The surface this nanobody covers on its target, a flavin reductase family protein, takes in a short helix, the loops around it and neighboring strands. All structures and binding changes here are computed, reflecting how a model judges each mutant's interface, and none is measured.

Target sequence: MTDMATAPHRDRTGVWRSVAGVSVLTCGAAGQAHGVTVSTLAVASLRPLMVSVALRRGSRGLSALLRCGLFAANGLSDRQAGLARHFARSDRADGWDRPGSAGLCDGRTSCGAPLLRDTVGWLECRVERTIAVGDHELVLARVLAARAGAGPPLLTTADLAPTGVHDADA

Starting binder, the first running best: QVQLVESGGGLVQPGGSLRLSCAASGFTFSEYIMTWVRQAPGKGPEWIAVITSGGTTSRTDSTKGRFTISRDNAKNTLYLQMTSLKPEDTALYYCAKGPPYGGKFAYRGPGTQVTVSS

This is the structural model for those sequences.
Amino acid sequence: MTDMATAPHRDRTGVWRSVAGVSVLTCGAAGQAHGVTVSTLAVASLRPLMVSVALRRGSRGLSALLRCGLFAANGLSDRQAGLARHFARSDRADGWDRPGSAGLCDGRTSCGAPLLRDTVGWLECRVERTIAVGDHELVLARVLAARAGAGPPLLTTADLAPTGVHDADA
Amino acid sequence: QVQLVESGGGLVQPGGSLRLSCAASGFTFSEYIMTWVRQAPGKGPEWIAVITSGGTTSRTDSTKGRFTISRDNAKNTLYLQMTSLKPEDTALYYCAKGPPYGGKFAYRGPGTQVTVSS
Repeated sequence: MTDMATAPHRDRTGVWRSVAGVSVLTCGAAGQAHGVTVSTLAVASLRPLMVSVALRRGSRGLSALLRCGLFAANGLSDRQAGLARHFARSDRADGWDRPGSAGLCDGRTSCGAPLLRDTVGWLECRVERTIAVGDHELVLARVLAARAGAGPPLLTTADLAPTGVHDADA
Repeated sequence: QVQLVESGGGLVQPGGSLRLSCAASGFTFSEYIMTWVRQAPGKGPEWIAVITSGGTTSRTDSTKGRFTISRDNAKNTLYLQMTSLKPEDTALYYCAKGPPYGGKFAYRGPGTQVTVSS
């Protein structure tokens, strides 16, 4: 039980579940948690274990990842389309980890990234570099830990917004 | 091995300006996120600004837009342009490789002192 917080990169089920579909990236100091829905999270390397995610320049999500340097990627379940819609909004509120808030937070990773409850898995990620790609930055992050949850993943954001790219990336 | 060397600090009157430089070597500077951090006497470190390889920036609200981070990848140099300096800006300023990881950095320079006083 206590070994879960230090699980090695070899927890492949947690990794693949966390990138299987729609994810919410979460970061921020206590009381200031930010979350952003993405569908572009992918495994970018196995040795070392790294992920990539594209975020639009000028977006609140990119700014949050750059200032935090550490984030969790939370793979949403098929029962969490509402969370996907919430964290896709451009006006989404920070601070959902505060006591008395809607109960979305399930603690933090060992290195301090905030977690959403009831997800199908999560990754703890450290931002290392970015690559400029048109109007986006492709963020490259090292996976520090991974944990599998349960249940079927939310596979698509197609029903969440009128565009093919959710508003949070803008 | 990674080396970061800051310069451009000094004594300046309130309202003045300084440009800090950080010369980088031992890694491919153009590929990495870089951060300016300051540490005032008796206080913990405070990140100031971060810049991506492509020039996208984010900066702390506490400086109220008075400080601008920039980089010249051809010269392997990071800059901090500071304007409208105030006594509370007195601190050791250093650059670091990577984004702010909750204030911890594996690679940082020794810093350059900025003192704002009349």

Numbering is sequential along each chain, without an antibody scheme. Changes are always in the binder.

In the binder's CDR2 loop, Thr56 hydrogen-bonds to target Glu137. Is binding gained or reduced with Thr56Tyr?

Prediction: Gained, by a wide margin, and this mutant becomes the running best. Tyrosine lies against target Arg57, Leu62, Leu66 and Glu137 and hydrogen-bonds to the Gly58 backbone. Its ring probably covers nonpolar surface beyond threonine's reach, outweighing contacts lost elsewhere.

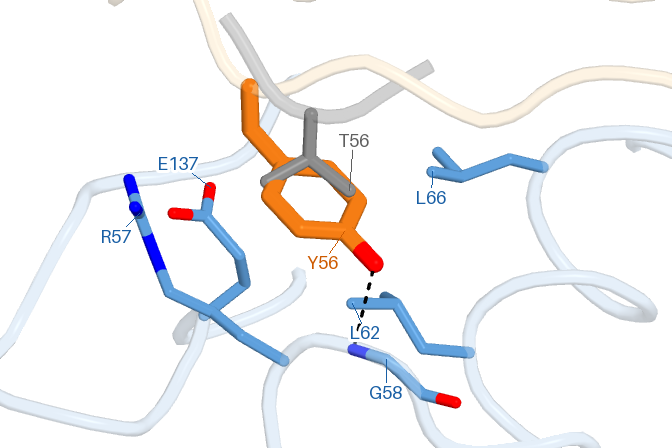
Thr56Tyr, old side chain gray and new orange, with target Arg57, Gly58, Leu62, Leu66 and Glu137 in blue. Dashes in these pictures mark polar contacts in a single prediction; only those that persist from model to model count as bonds in the text.

Binder Tyr56 now fills that site, while Tyr101 in CDR3 touches target Leu70, Arg126 and Leu144. How would you describe the impact of Tyr56Gly + Tyr101Val on binding?

Prediction: Strongly negative, most likely. The model cannot place the binder confidently. Removing both rings plausibly leaves too little contact, though their effects cannot be separated.

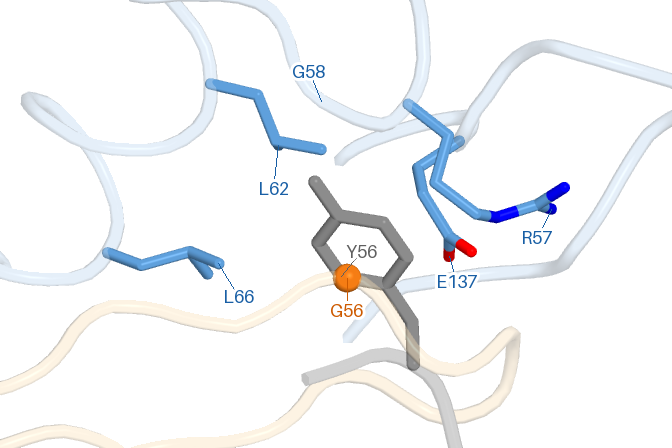
Tyr56Gly beside target Arg57, Leu62, Leu66 and Glu137.

Binder Tyr56 covers target Leu62 and Leu66, and Gly102 in CDR3 grazes target Cys111. Does Tyr56Ser + Gly102Val sacrifice binding strength?

Prediction: Yes, a great deal, and no reliable binding arrangement emerges. Serine keeps a hydroxyl but probably lacks tyrosine's reach. Valine may also contribute to the loss.

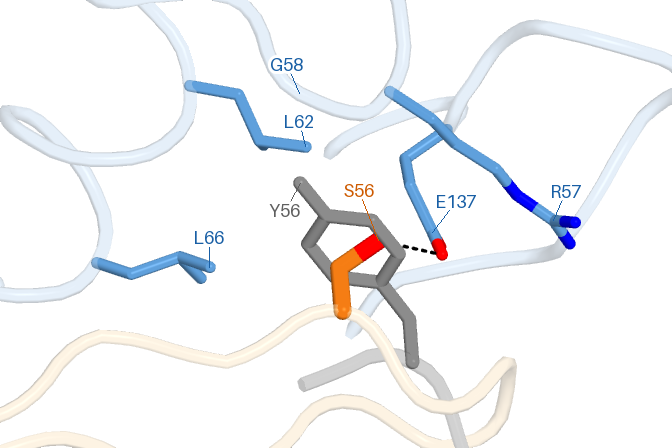
Tyr56Ser with target Gly58, Leu62 and Leu66.

Imagine Tyr56Thr + Gly102Asp, replacing the same leucine-covering ring and lightly touching glycine. How would affinity compare with the running best?

Prediction: Much lower, with the binder's placement uncertain. Threonine presumably gives back the earlier gain, while aspartate's own effect is unknown.

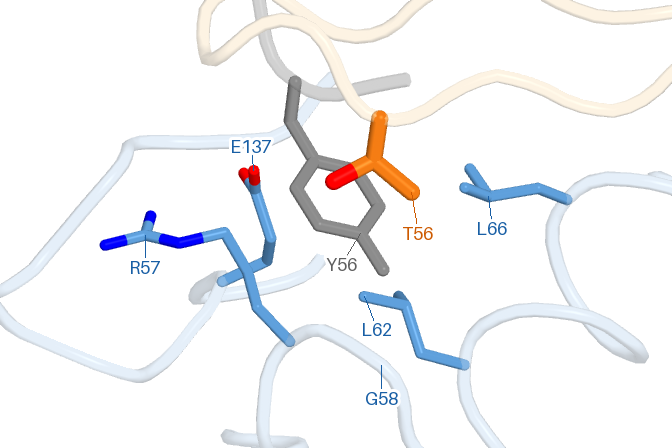
Tyr56Thr near target Leu62, Leu66 and Glu137.

Binder Tyr56 both covers the target's leucines and bonds to its Gly58 backbone. Plainly, does Tyr56Asn alone help or harm binding?

Prediction: It harms it severely, and the model finds no convincing fit. Asparagine can form hydrogen bonds, so the loss suggests that size and nonpolar surface matter here.

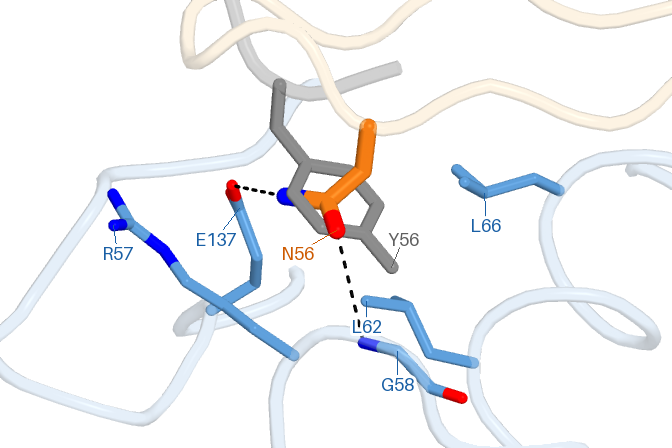
Tyr56Asn among target Arg57, Gly58, Leu62 and Leu66.

Thr52, in the binder's CDR2, rests on target Leu66. Is binding gained or reduced with Thr52Gly?

Prediction: Reduced. Glycine loses that contact and only brushes target Thr130. The missing side chain probably leaves the leucine less covered, and may loosen the loop.

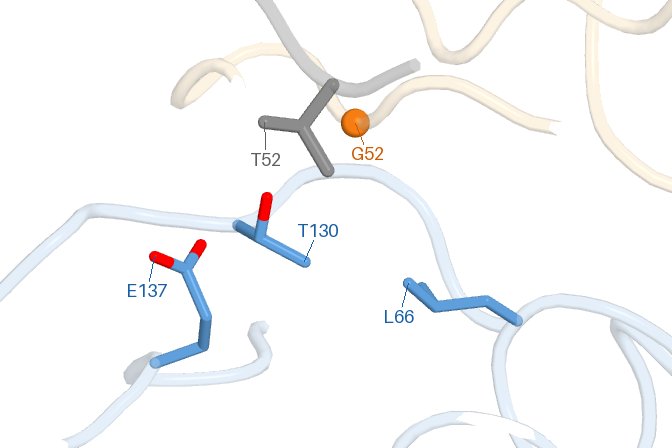
Thr52Gly with target Leu66, Thr130 and Glu137.

In the binder's CDR3, Pro100 touches target Arg67 and Cys68, Tyr101 meets target Leu70, Arg126 and Leu144, and Gly102 grazes target Cys111. What is the impact of Pro100Phe + Tyr101Glu + Gly102Tyr?

Prediction: Positive, most likely, and all three changes join the running best. Phe100 and Glu101 form backbone-to-backbone hydrogen bonds with target Arg67 and Cys68, respectively. Glu101 also touches target Leu70 and forms a salt bridge with Arg126. Tyr102 nestles against target Gly28, Ala29, Cys68 and Leu70, hydrogen-bonding to the Gly28 and Leu70 backbones. Replacing proline frees a backbone NH, which may enable the pairing, but no single change can take the credit.

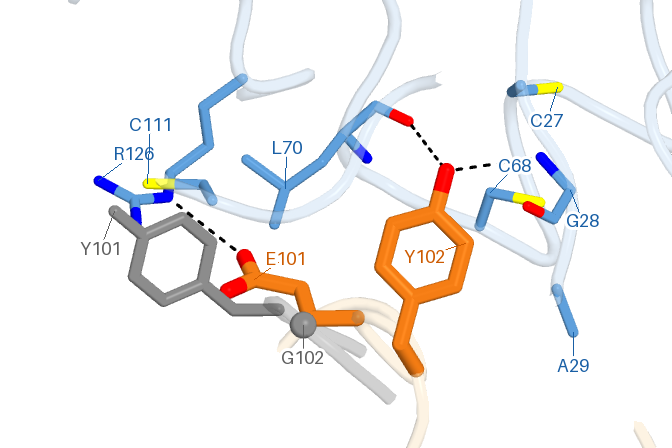
Tyr101Glu + Gly102Tyr with target Gly28, Ala29, Cys68, Leu70 and Arg126.

Binder Tyr102 now bonds to the backbones of target Gly28 and Leu70. Does Tyr102Arg sacrifice binding strength?

Prediction: Yes, strength is sacrificed. Arginine merely skims target Cys68, Cys111 and Gly112, and binder Glu101 loses its backbone bond and its contact with target Leu70. The tyrosine seems to hold its neighbor in place too.

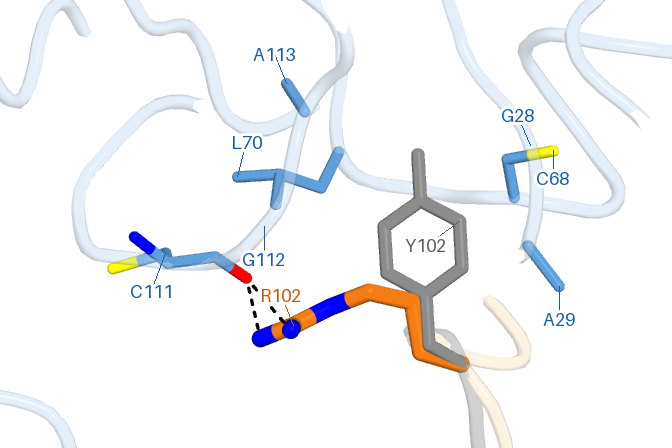
Tyr102Arg near target Gly28, Cys68, Leu70 and Cys111.

Val50, in the binder's CDR2, sits against target Leu66. If a mutant differs from the running best only by Val50Met, how does its affinity compare?

Prediction: Far lower. Methionine still touches Leu66, but binder Thr52 no longer does, and CDR3 loses its backbone bonds to target Arg67 and Cys68. The longer side chain probably crowds an already snug spot.

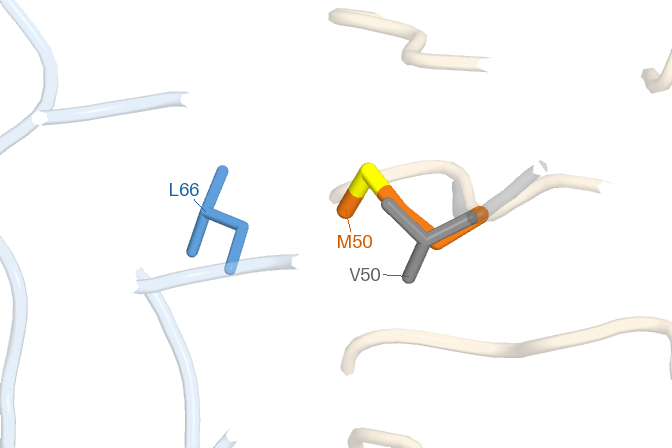
Val50Met beside target Leu66.

Binder Glu101 engages target Cys68, Leu70 and Arg126, Tyr102 occupies the niche by target Gly28, and Lys104 makes no lasting contact. Does Glu101Tyr + Tyr102Pro + Lys104Tyr help or harm binding?

Prediction: It harms it. Tyr101 touches target Gly69, Leu70 and Arg126, and Tyr104 also reaches Arg126, but Pro102 has no stable contact and both backbone pairings disappear. The added packing apparently cannot replace those anchors.

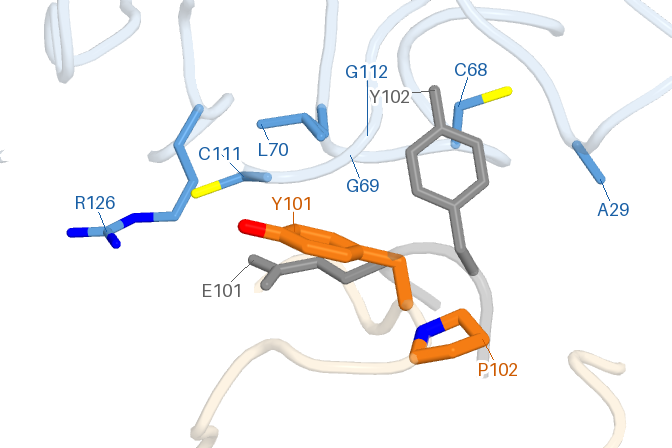
Glu101Tyr + Tyr102Pro with target Cys68, Gly69, Leu70 and Arg126.

Binder Glu101 pairs with target Cys68, touches Leu70 and forms the salt bridge with Arg126. Is binding gained or reduced with Glu101Trp?

Prediction: Reduced. Tryptophan keeps the Cys68 bond and leans on Arg126, but gives up the salt bridge and Leu70. Binder Phe100 also loses its bond to target Arg67, so the bulky ring may shift the loop.

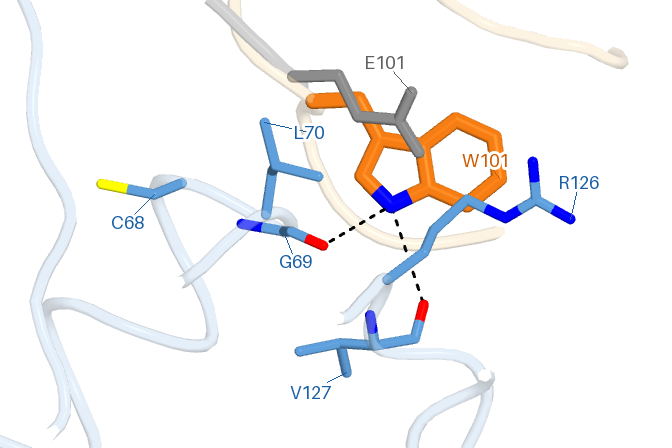
Glu101Trp near target Cys68, Leu70 and Arg126.

With binder Tyr56 on target Leu62 and Leu66, and Glu101 on target Cys68 and Arg126, how would you describe the impact of Tyr56Thr + Glu101Tyr?

Prediction: Very negative, most likely. Thr56 hydrogen-bonds to target Arg57 and Glu137 but leaves the leucines. Tyr101 meets target Gly69, Leu70 and Arg126, while both CDR3 backbone pairings are lost. Each loop probably loses some grip.

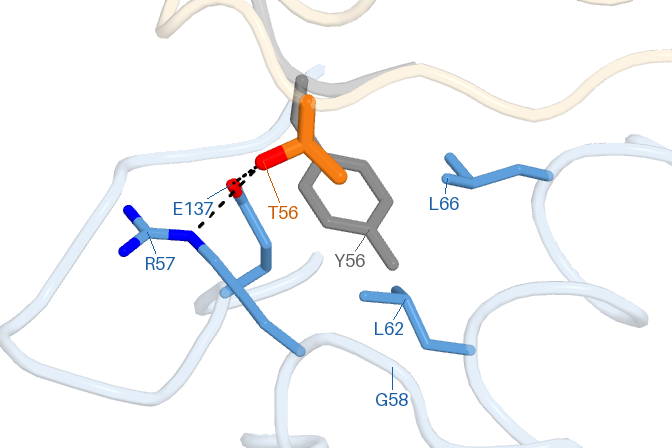
Tyr56Thr with target Arg57, Leu62, Leu66 and Glu137.

Binder Phe100 pairs with target Arg67, and Tyr102 bonds to target Gly28 and Leu70. Does Phe100Pro + Tyr102Asp sacrifice binding strength?

Prediction: Yes. Proline touches target Arg67 and Cys68 but cannot donate a backbone hydrogen bond, and aspartate scarcely reaches target Cys111. Binder Glu101 loses its pairing too, suggesting that these positions work as a unit.

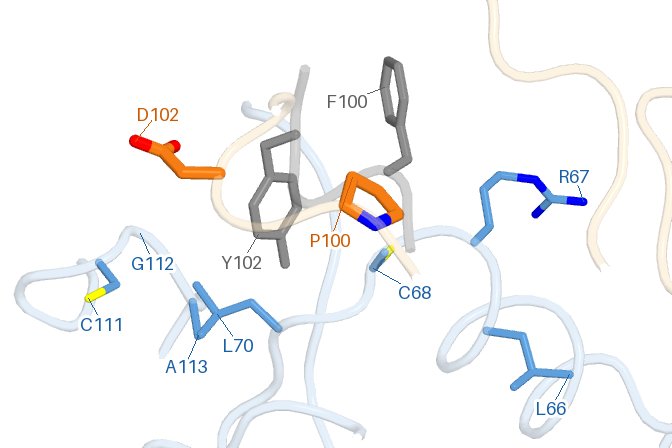
Phe100Pro + Tyr102Asp beside target Arg67, Cys68, Leu70 and Cys111.

Binder Tyr56, Phe100 and Tyr102 all hydrogen-bond to the target's backbone. Imagine Tyr56Phe + Phe100Pro + Tyr102Glu: how would affinity compare?

Prediction: Much lower than the running best. Phe56 touches target Gly58, Leu62 and Leu66 without the hydrogen bond. Pro100 rests on target Arg67, Glu102 finds no steady partner, and both backbone pairings go. The missing hydroxyl at 56 may matter, but this mutant does not isolate it.

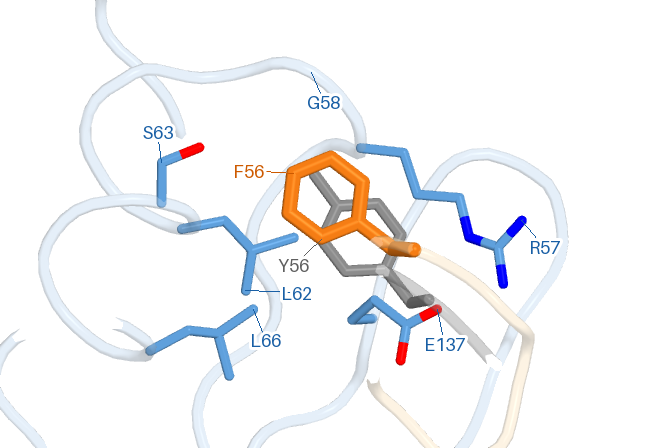
Tyr56Phe with target Gly58, Leu62 and Leu66.

Tyr32 in the binder's CDR1 has no lasting contact, while Glu101 engages target Cys68, Leu70 and Arg126. Plainly, does Tyr32Arg + Glu101Phe help or harm binding?

Prediction: It helps, and both changes enter the running best. Phe101 keeps the Cys68 backbone bond and lies against target Gly69, Leu70 and Arg126, so packing can apparently replace the salt bridge. Arg32 makes no steady contact, though an indirect contribution remains possible.

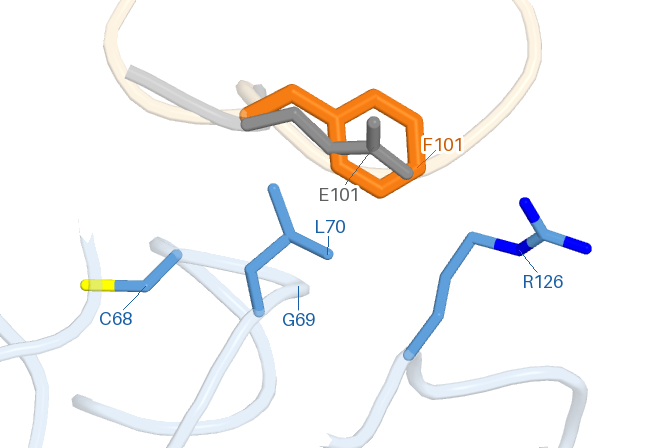
Glu101Phe among target Cys68, Gly69, Leu70 and Arg126.

Binder Tyr56 covers target Leu62 and Leu66, while Phe101 and Tyr102 both engage target Cys68 and Leu70. Is binding gained or reduced with Tyr56Thr + Phe101Tyr + Tyr102Arg?

Prediction: Greatly reduced. Binder Thr56 and Thr52 bond to target Glu137, Tyr101 touches target Leu70 and Arg126, and Arg102 meets target Cys111. These contacts seem a poor trade for both tyrosine anchors and the backbone pairings.

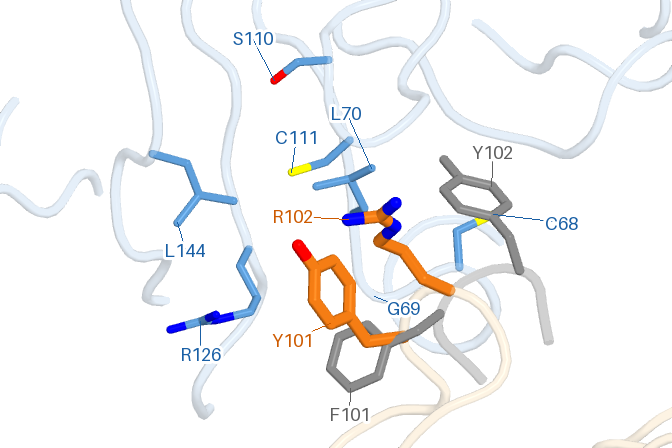
Phe101Tyr + Tyr102Arg with target Cys68, Leu70, Cys111 and Arg126.

Binder Arg32 has no steady partner, Tyr56 reaches target Leu66, and Phe101 pairs with target Cys68. What is the impact of Arg32Lys + Tyr56Gln + Phe101Trp?

Prediction: Sharply negative, most likely. Lys32 stays unengaged, and Gln56 keeps most of tyrosine's contacts but misses Leu66. Trp101 touches target Leu70 and Arg126, with both backbone pairings gone. Poorer leucine cover and a displaced CDR3 could each contribute.

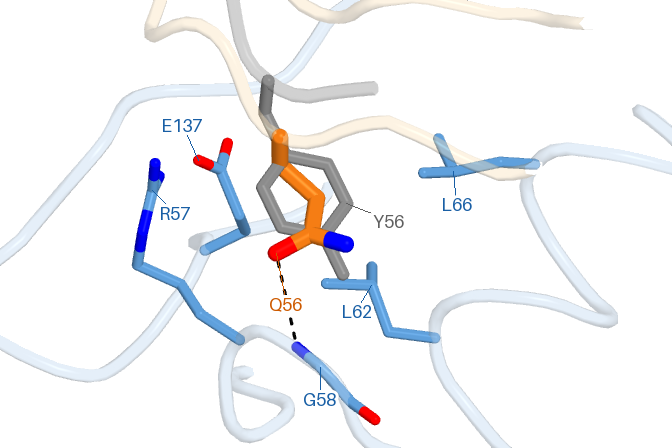
Tyr56Gln near target Arg57, Gly58, Leu62, Leu66 and Glu137.

Binder Tyr102 sits among target Gly28, Ala29, Cys68 and Leu70. With Phe101 now beside it, does Tyr102Arg sacrifice binding strength?

Prediction: Yes, strength drops. Arginine only brushes target Cys68 and Cys111, and both backbone pairings break. CDR2 gains contacts, but apparently too little to offset tyrosine's bracing of CDR3.

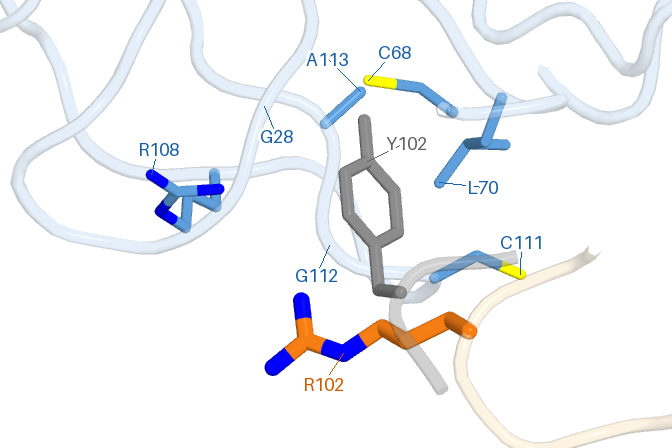
Tyr102Arg with target Gly28, Cys68, Leu70 and Cys111.

The overall best carries Tyr32Arg + Thr56Tyr + Pro100Phe + Tyr101Phe + Gly102Tyr. Its interface is confidently modelled, and it is predicted to bind far better than the start.

Final sequence: QVQLVESGGGLVQPGGSLRLSCAASGFTFSERIMTWVRQAPGKGPEWIAVITSGGYTSRTDSTKGRFTISRDNAKNTLYLQMTSLKPEDTALYYCAKGPFFYGKFAYRGPGTQVTVSS

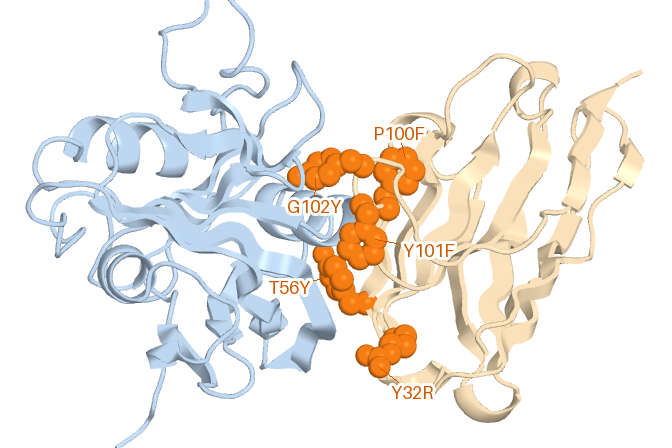
The final complex, target pale blue and binder pale orange, with side chains that differ from the start as orange spheres.

What does this target want from a binder? The predictions favor two tyrosine anchors, each combining ring packing with hydrogen bonding to the target's backbone. Binder Tyr56 covers target Leu62 and Leu66, and binder Tyr102 fills the niche by target Gly28 and Leu70. They also favor backbone pairing of binder positions 100 and 101 with target Arg67 and Cys68. Phenylalanine at both supports it, and glutamate also serves at 101. Compact Val50 and Thr52 complete the binder's cover of target Leu66.

The predictions argue against small or polar replacements at binder position 56, methionine at 50, glycine at 52, tryptophan at 101 and arginine at 102. Proline at 100 also looks unfavorable, though it is never tested alone.